# Mutating a minibinder against a bacterial DUF5615 domain-containing protein

Target sequence: MKFLADENFDNTIIRGLIRRNSNIDIIRVQDVGLSGKDDPTILAWAARENRILLTHDVATITRYAYERVVASQPMPGVIEISLDAAVGKVIEDIILLLECSSESELEGQIQYLPL

Starting binder sequence: SNLTVDEVVEKLKEIVAIAGYENDPVAIKLVKDVAEAGKKAERVKDVEPAVRRVIMFLIRSRPSTPQGRENVRKALRAFAKLLKAVQQ

Co-folded model of the target and the binder:
Amino acid sequence: MKFLADENFDNTIIRGLIRRNSNIDIIRVQDVGLSGKDDPTILAWAARENRILLTHDVATITRYAYERVVASQPMPGVIEISLDAAVGKVIEDIILLLECSSESELEGQIQYLPL
Amino acid sequence: SNLTVDEVVEKLKEIVAIAGYENDPVAIKLVKDVAEAGKKAERVKDVEPAVRRVIMFLIRSRPSTPQGRENVRKALRAFAKLLKAVQQ
Repeated sequence: MKFLADENFDNTIIRGLIRRNSNIDIIRVQDVGLSGKDDPTILAWAARENRILLTHDVATITRYAYERVVASQPMPGVIEISLDAAVGKVIEDIILLLECSSESELEGQIQYLPL
Repeated sequence: SNLTVDEVVEKLKEIVAIAGYENDPVAIKLVKDVAEAGKKAERVKDVEPAVRRVIMFLIRSRPSTPQGRENVRKALRAFAKLLKAVQQ
């Protein structure tokens, strides 16, 4: 299971995930030359690379993700993470999703965290 | 794996009960579907797709109370252990 972290995604969560699972495949939008790109561009790139998007954006990303699904376009998944959530709880919930879910179960889905 | 399909079904009933869904018609059907898949399974891991549908029900349930959400987390922790055993 591979992830793409949105540009404004909390790096504390990324660091905690890597500490818990050093083999986790997470890259950031800013690390692949996508800084400042609009949400449809980010979602299309994530789909080409078969990456689940990690984001705090609950409005715009959600709409564009649903539009891809309705148009039968690839959408590997989006995980929407509340800014109000404790970082430790979010890290634990992501680890639970990794242990319990497969790529096919997250495909075309918007998963909200904390659980 | 030393785990049988009947033991998987019994553990899933316990997990569903931890989450508070032992009387939920969807949860009951999904656990029954694991037993049905087991009738044609050559190995315990052959029921994994049916077992994963129980997981997705729990993840999607999103109970409105903090205690309900914590019960789902407890159920998912127990499930992660069961899933590892099924995959062997």

The site on the target, a bacterial DUF5615 domain-containing protein, combines a hydrophobic patch (Leu96, Leu97, Cys100) with acidic residues (Glu92, Asp93, Glu99, Glu105) and Lys89, all in helices. It also takes in target strand residues Gln109, Gln111 and Tyr112, and the chain's end at Leu115.

The 88-residue binder faces this site with helix 3, helix 4 and the loop between them. Every structure and binding outcome here is a computer prediction, and none comes from an experiment.

Each step is compared with the working design, the best binder so far. Residues belong to the binder unless identified as the target's.

## Step 1: alanine 80 to serine

Ala80, in helix 4, only grazes target Glu99 and Cys100. What does adding a hydroxyl do?

Prediction: The predicted effect is neutral, and the starting design stays. Ser80 hydrogen-bonds to target Glu99, perhaps gaining no more than both groups give up in bonds to water.

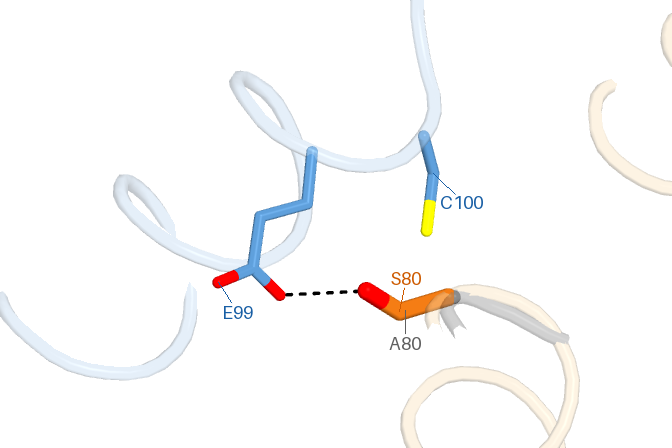
Alanine 80 to serine, with the old side chain gray, the new one orange, and target Glu99 and Cys100 blue. These views use one predicted model apiece and draw its polar contacts as dashes; the description keeps to bonds found in a majority of the models.

## Step 2: methionine 56 to arginine, isoleucine 59 to leucine, phenylalanine 79 to tyrosine

In helix 3, Met56 rests against target Glu105 and Ile59 against target Leu97. Phe79, in helix 4, has no lasting target contact. How does this combination fare?

Prediction: The predicted effect is positive, and this becomes the working design. Arg56 forms a salt bridge with target Glu105 and a hydrogen bond with target Ser104. Leu59 still meets target Leu97 while its backbone bonds to target Gln111. Tyr79 reaches target Cys100, whose backbone loses its bond to Arg52. Charge pairing plausibly helps, but no mutation can be credited alone.

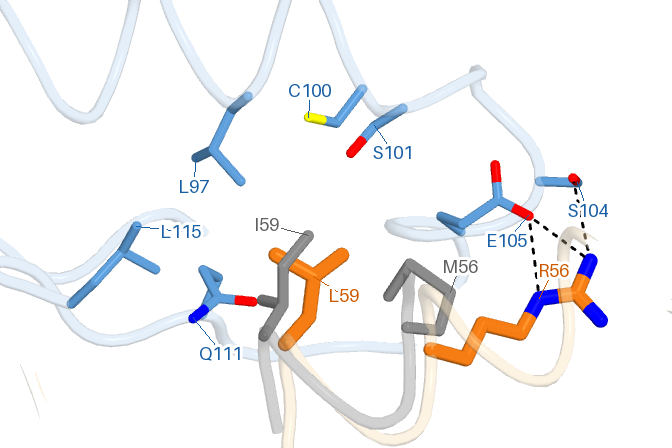
Isoleucine 59 to leucine and methionine 56 to arginine, near target Leu97, Ser104, Glu105 and Gln111.

## Step 3: arginine 52 to phenylalanine, arginine 73 to valine, leucine 76 to glutamate

Arg52, in helix 3, forms a salt bridge with target Glu105. In helix 4, Arg73 pairs with target Asp93, and Leu76 covers target Leu96, Cys100 and Leu115. What happens when charged and nonpolar roles switch?

Prediction: A strongly negative predicted effect rules this variant out. It cannot be placed reliably on the target, so its contacts are unknown. Removing salt bridges while pushing a carboxylate onto a hydrophobic patch is a likely cause.

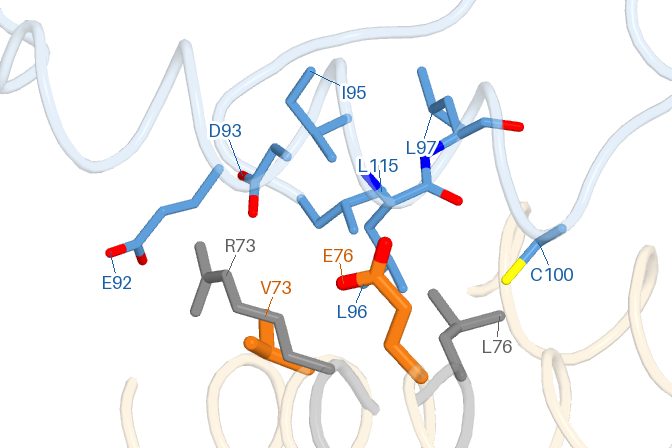
Arginine 73 to valine and leucine 76 to glutamate, overlaid on the earlier pose near target Asp93, Leu96 and Cys100.

## Step 4: proline 63 to histidine

Pro63 sits in the connecting loop without a regular target partner. Does its identity matter?

Prediction: The predicted effect is negative, so proline stays. His63 finds no partner either, while Arg56 loses its bonds to target Ser104 and Glu105, and Arg60 its bond to the target Glu105 backbone. Proline's rigid ring may help position the neighbouring helix.

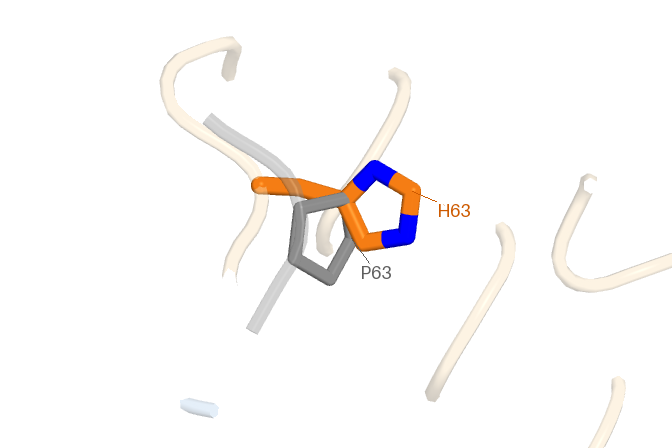
Proline 63 to histidine, with no target residue near enough to show.

## Step 5: isoleucine 55 to leucine, arginine 73 to methionine, tyrosine 79 to tryptophan

Ile55, in helix 3, touches target Cys100 and Glu105. Arg73 pairs with target Asp93, and Tyr79 lies against target Cys100. How does a less polar set compare?

Prediction: Here the predicted effect is strongly negative, and the set is dropped. Leu55 and Trp79 keep the old contacts, but Met73 only skims target Glu92, Asp93 and Leu96. Arg56 and Arg60 lose hydrogen bonds, though Arg52 regains its bond to target Cys100. The missing salt bridge and altered shapes may both contribute.

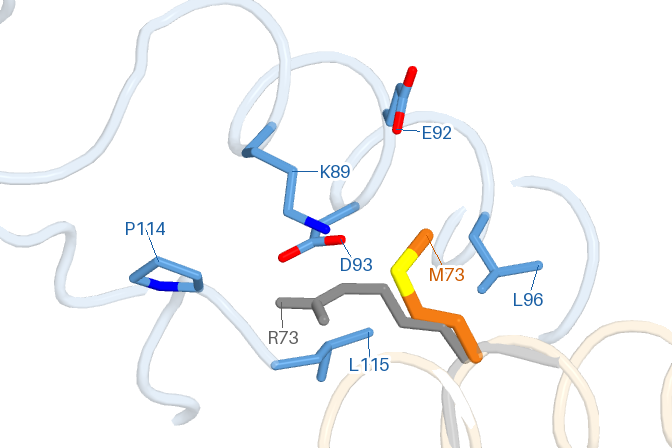
Arginine 73 to methionine, near target Lys89, Glu92, Asp93 and Leu96.

## Step 6: arginine 60 to glutamine, arginine 62 to lysine, tyrosine 79 to phenylalanine

Arg60, in helix 3, bonds to the target Glu105 backbone and leans on target Gln109. Loop residue Arg62 meets target Tyr112, and Tyr79 meets target Cys100. What do smaller side chains bring?

Prediction: The working design stays, since the predicted effect is negative. All three replacements make only faint contact, and Arg56 lets go of target Ser104 and Glu105. Reduced reach probably loosens the fit.

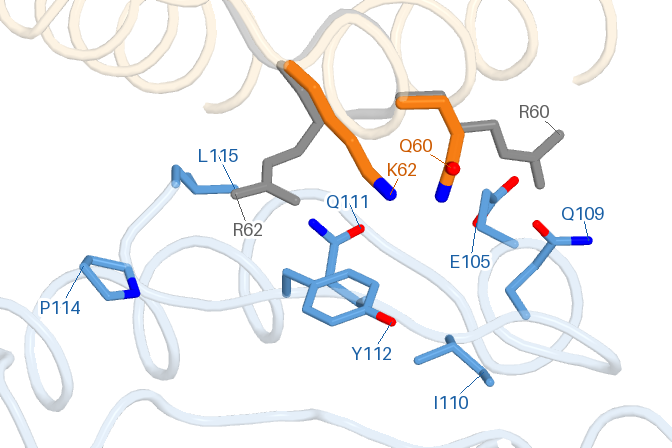
Arginine 60 to glutamine and arginine 62 to lysine, near target Glu105, Gln109 and Tyr112.

## Step 7: arginine 56 to glutamate, arginine 60 to methionine, arginine 62 to lysine

Arg56 engages target Ser104 and Glu105, Arg60 target Glu105 and Gln109, and Arg62 target Tyr112. What follows from lowering the positive charge here?

Prediction: The predicted effect is negative, and the arginines remain. Glu56 touches target Glu105 without a salt bridge, Met60 brushes target Gln109, and Lys62 bonds to the target Ile110 backbone. Repulsion between the glutamates is a plausible cost.

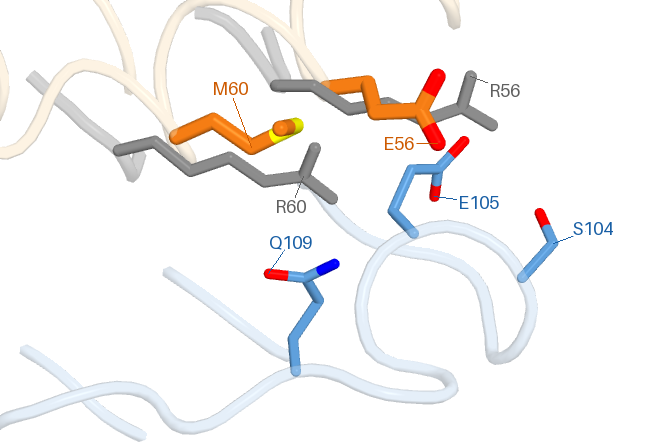
Arginine 56 to glutamate and arginine 60 to methionine, near target Ser104, Glu105 and Gln109.

## Step 8: arginine 60 to lysine, arginine 77 to valine, leucine 83 to asparagine

Arg60 contacts target Glu105 and Gln109. In helix 4, Arg77 lies on target Leu96 and Leu83 on target Cys100. How does the interface respond?

Prediction: The predicted effect is about nil, and nothing is carried forward. Lys60 and Val77 preserve the packing, Asn83 bonds to the target Glu99 backbone, and Ala80 settles against that residue. These gains may offset the polar bonds lost at positions 56 and 60 and Leu59's separation from target Leu97.

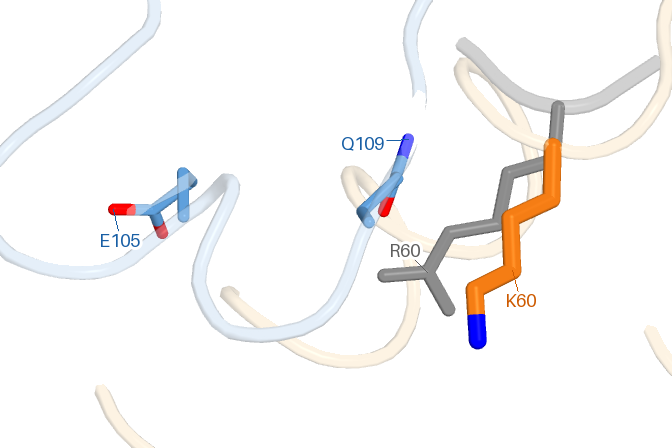
Arginine 60 to lysine, beside target Glu105 and Gln109.

## Step 9: valine 72 to arginine

Val72, in helix 4, makes no consistent contact with the target. What does a long, charged side chain do here?

Prediction: With a positive predicted effect, Arg72 joins the working design. It lightly touches target Gln111 and Leu115. Ala80 gains contact with target Glu99, while Leu59 leaves target Leu97 and Arg60 loses its bond to target Glu105. These contacts do not explain the gain, though attraction to the acidic site might.

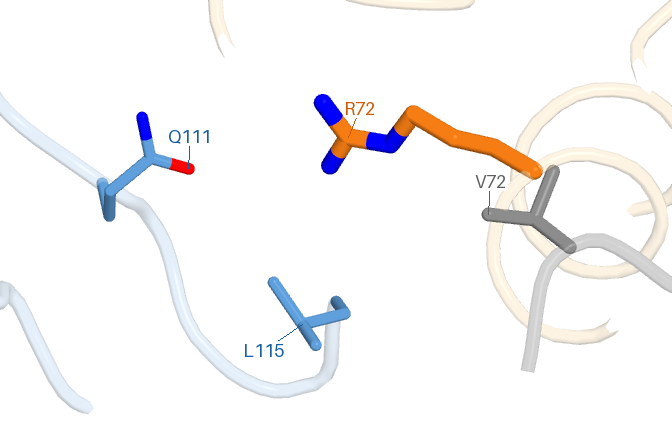
Valine 72 to arginine, beside target Gln111 and Leu115.

## Step 10: arginine 77 to lysine, valine 86 to isoleucine, glutamine 87 to glutamate

Arg77 rests on target Leu96, while Val86 and Gln87, at the end of helix 4, have no settled target partners. Do these mutations shift the balance?

Prediction: The predicted effect is neutral, leaving the working design as it is. Lys77 still lies on target Leu96, and the other two stay out of contact, so the target probably sees much the same surface.

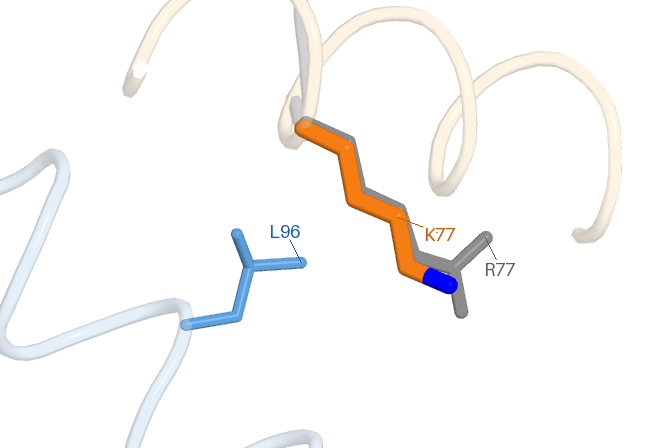
Arginine 77 to lysine, beside target Leu96.

## Step 11: alanine 85 to glutamate

Ala85, late in helix 4, does not engage the target. Does a negative charge here register?

Prediction: There is essentially no predicted effect, and alanine stays. Glu85 also remains off the interface, presumably too far from the target's acids to matter.

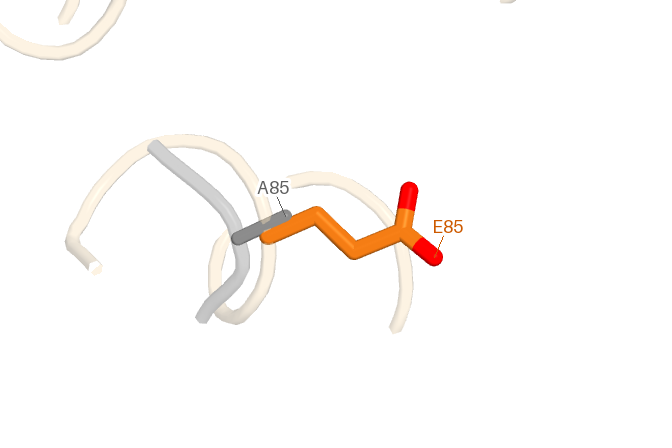
Alanine 85 to glutamate, with no target residue close enough to draw.

## Step 12: arginine 77 to lysine

Arg77 lies against target Leu96. What does this mutation do by itself?

Prediction: Alone, its predicted effect is again neutral, and arginine is retained. Lys77 keeps the contact, as valine does in step 8, suggesting that target Leu96 mainly needs a stretch of hydrocarbon beside it.

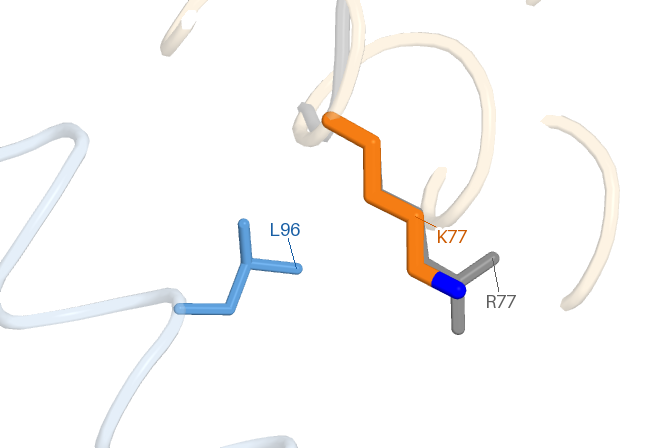
Arginine 77 to lysine, with target Leu96.

## Step 13: arginine 62 to phenylalanine, arginine 73 to isoleucine, tyrosine 79 to methionine

Arg62 now bonds to target Tyr66 and the target Ile110 backbone, and touches target Tyr112. Arg73 engages target Asp93 and Leu115, close to the like-charged target Lys89. Tyr79 meets target Cys100. How do hydrophobic replacements fare?

Prediction: The predicted effect is roughly neutral, and the set is not adopted. Phe62 grazes target Gln109, Ile73 rests on target Leu115, Met79 disengages, and Ile55 leaves target Glu105. The contacts do not readily explain this tolerance. Relief of repulsion from target Lys89 may contribute, although the methionine in step 5 removes that charge too.

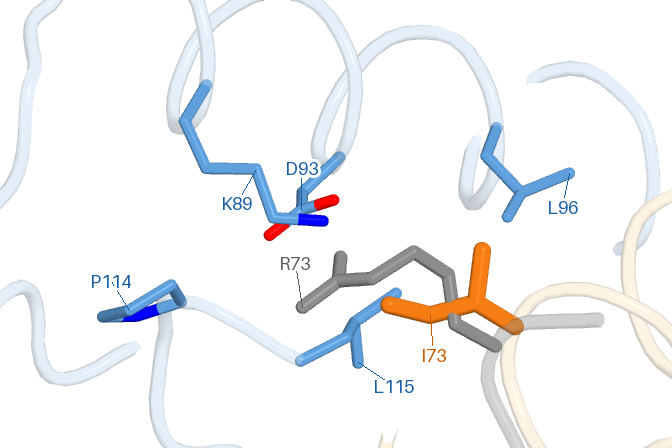
Arginine 73 to isoleucine, near target Lys89, Asp93 and Leu115.

## Step 14: isoleucine 55 to arginine

Ile55 sits against target Cys100 and Glu105. What comes of another arginine near this glutamate?

Prediction: The predicted effect is negative, so the mutation is discarded. Arg55 keeps the packing, hydrogen-bonds to target Ser101, and engages both the charge and backbone of target Glu105. Leu59 regains target Leu97, while Arg60 leaves target Gln109. Fitting a bulky cation near Arg52 and Arg56 may cost more than the new bonds repay.

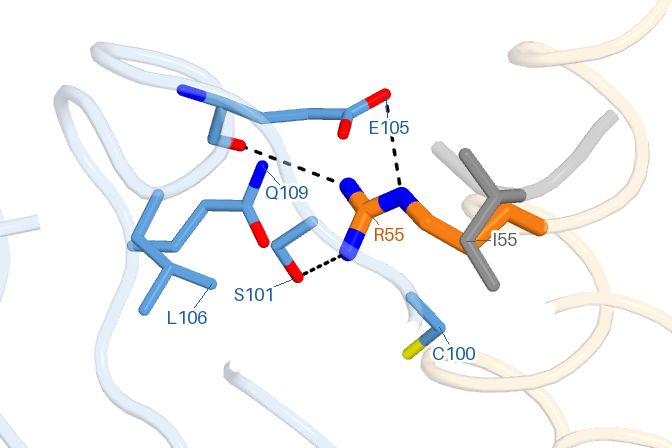
Isoleucine 55 to arginine, near target Cys100, Ser101 and Glu105.

## Step 15: arginine 52 to lysine, arginine 73 to tryptophan, lysine 84 to phenylalanine

Arg52 pairs with target Glu105 and Arg73 with target Asp93, while Lys84, in helix 4, just reaches target Glu99. What do a shorter cation and two aromatics do?

Prediction: This set has a strongly negative predicted effect and is left behind. The binder docks differently: Lys52 has no partner, Trp73 meets target Leu97, Leu106, Gln109 and Gln111, and Phe84 meets target Lys89. Lost salt bridges and added bulk may disfavor the earlier pose.

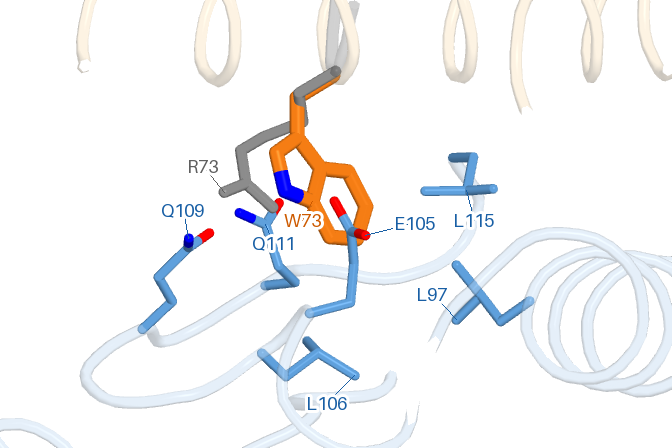
Arginine 73 to tryptophan, with the old binder overlaid on the new pose near target Leu97, Leu106, Gln109 and Gln111.

## Step 16: arginine 56 to glutamine, arginine 60 to lysine, arginine 72 to glutamate

In the working design, Arg56 only brushes target Ser104 and Glu105, and Arg72 target Gln111 and Leu115. Arg60 leans on target Gln109. What happens when all three are replaced?

Prediction: The arginines stay, because the predicted effect is negative. Gln56 touches target Glu105, Lys60 skims target Gln109, and Glu72 has no partner. Ile55 and Ala80 also lose packing. Weaker attraction to the acidic site is a reasonable inference.

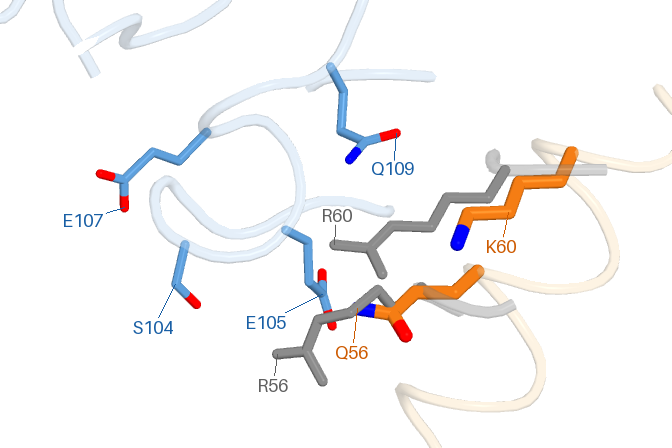
Arginine 56 to glutamine and arginine 60 to lysine, near target Ser104, Glu105 and Gln109.

## Step 17: isoleucine 55 to glycine, arginine 62 to glycine, alanine 80 to arginine

Ile55 contacts target Cys100 and Glu105, Arg62 target Tyr66, Ile110 and Tyr112, and Ala80 target Glu99 and Cys100. What results from removing two side chains and enlarging another?

Prediction: The predicted effect is strongly negative, and the variant is set aside. Neither glycine holds the target. Arg80 and Lys84 form salt bridges with target Glu99, but Arg52 and Arg77 lose packing. A looser loop or crowding at position 80 could be responsible, though the causes are not separated.

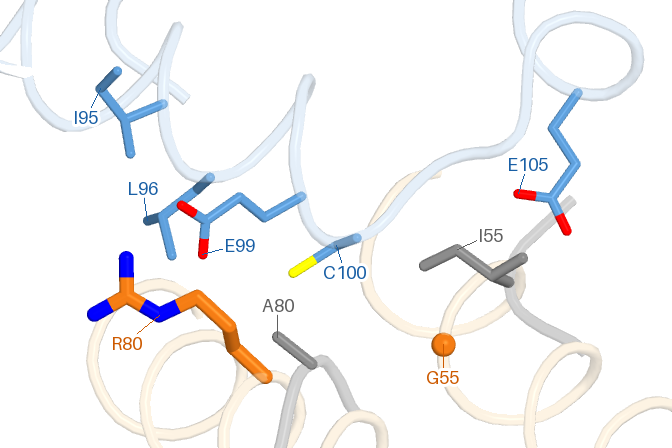
Alanine 80 to arginine and isoleucine 55 to glycine, near target Leu96, Glu99, Cys100 and Glu105.

## Step 18: arginine 43 to glutamate, isoleucine 55 to glycine, glutamate 70 to alanine

Arg43, in a loop, and Glu70, in helix 4, lack stable target contacts. Ile55 touches target Cys100 and Glu105. How does glycine fare in this company?

Prediction: The predicted effect is positive, and all three mutations enter the working design. None contacts the target consistently, but Arg60 now bonds to the backbone of target Glu105, and Arg72 to that of target Leu115. Room at position 55 may let the helices settle, although the other mutations could matter as much.

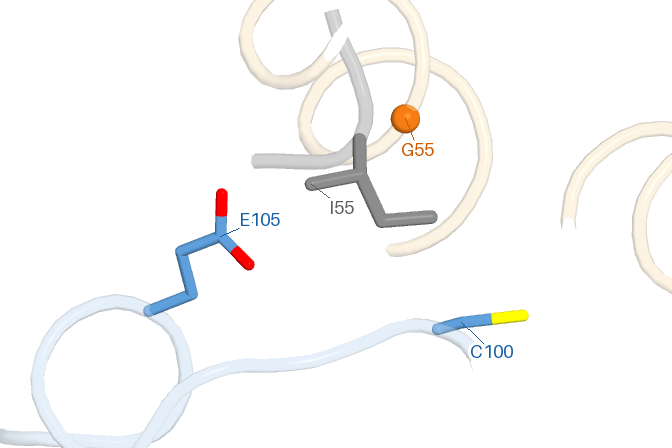
Isoleucine 55 to glycine, beside target Cys100 and Glu105.

## Step 19: lysine 74 to glutamate, alanine 80 to lysine, leucine 83 to isoleucine

Along helix 4, Lys74 has no regular target partner, Ala80 touches target Glu99, and Leu83 touches target Cys100. What does this rearrangement of charge and shape do?

Prediction: A negative predicted effect leaves the working design in place. Lys80 meets target Leu96 and forms a salt bridge with target Glu99, which Ile83 only grazes. Leu59 and Arg60 gain contacts, but Arg52 and Arg62 lose packing and Arg56 its salt bridge. As in step 17, a long residue at position 80 may displace the binder.

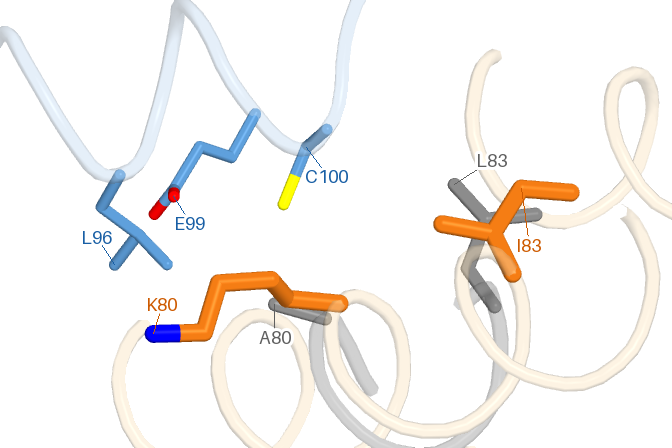
Alanine 80 to lysine and leucine 83 to isoleucine, near target Leu96, Glu99 and Cys100.

## The final design

The best design comes from step 18 and carries the mutations of steps 2, 9 and 18. Its predicted binding is far better than the starting design's, and its interface is modelled with confidence.

Final binder sequence: SNLTVDEVVEKLKEIVAIAGYENDPVAIKLVKDVAEAGKKAEEVKDVEPAVRRVGRFLLRSRPSTPQGRANRRKALRAYAKLLKAVQQ

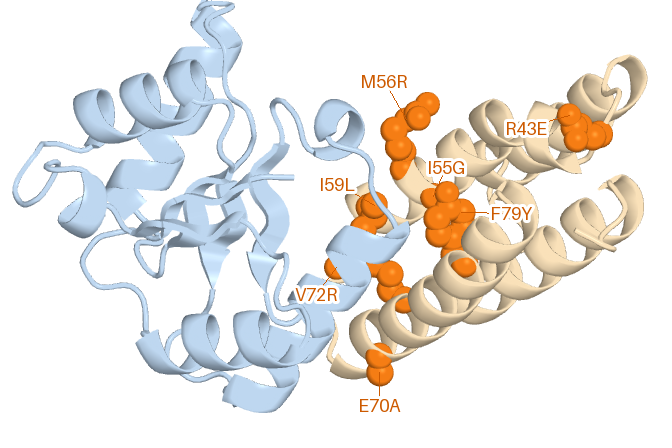
The final complex, with the target pale blue, the binder pale orange, and side chains that differ from the start as orange spheres.

## What this target wants from a binder

The predictions favor a hydrophobic centre bordered by arginines. On helix 4, Leu76, Tyr79 and Leu83 cover target Cys100, while Leu76 and Arg77 cover target Leu96. Lysine serves equally at position 77.

On helix 3, Arg52 and Arg56 pair with target Glu105, and Arg60 bonds to its backbone. Arg62 rests on target Tyr112, and Arg69 and Arg72 hold target Leu115. Arginine at 72 is the only gain shown by a single mutation. Arg73 pairs with target Asp93, and most variants replacing it fare far worse, though one with isoleucine holds level.

The predictions also favor proline at 63 and, less certainly, small residues at 55 and 80. They argue against arginine at 55 and, from combined mutations only, against long cations at 80 and acids at 56, 72 or 76. A new salt bridge is no guarantee of better predicted binding, so weigh it against what the rest of the interface loses.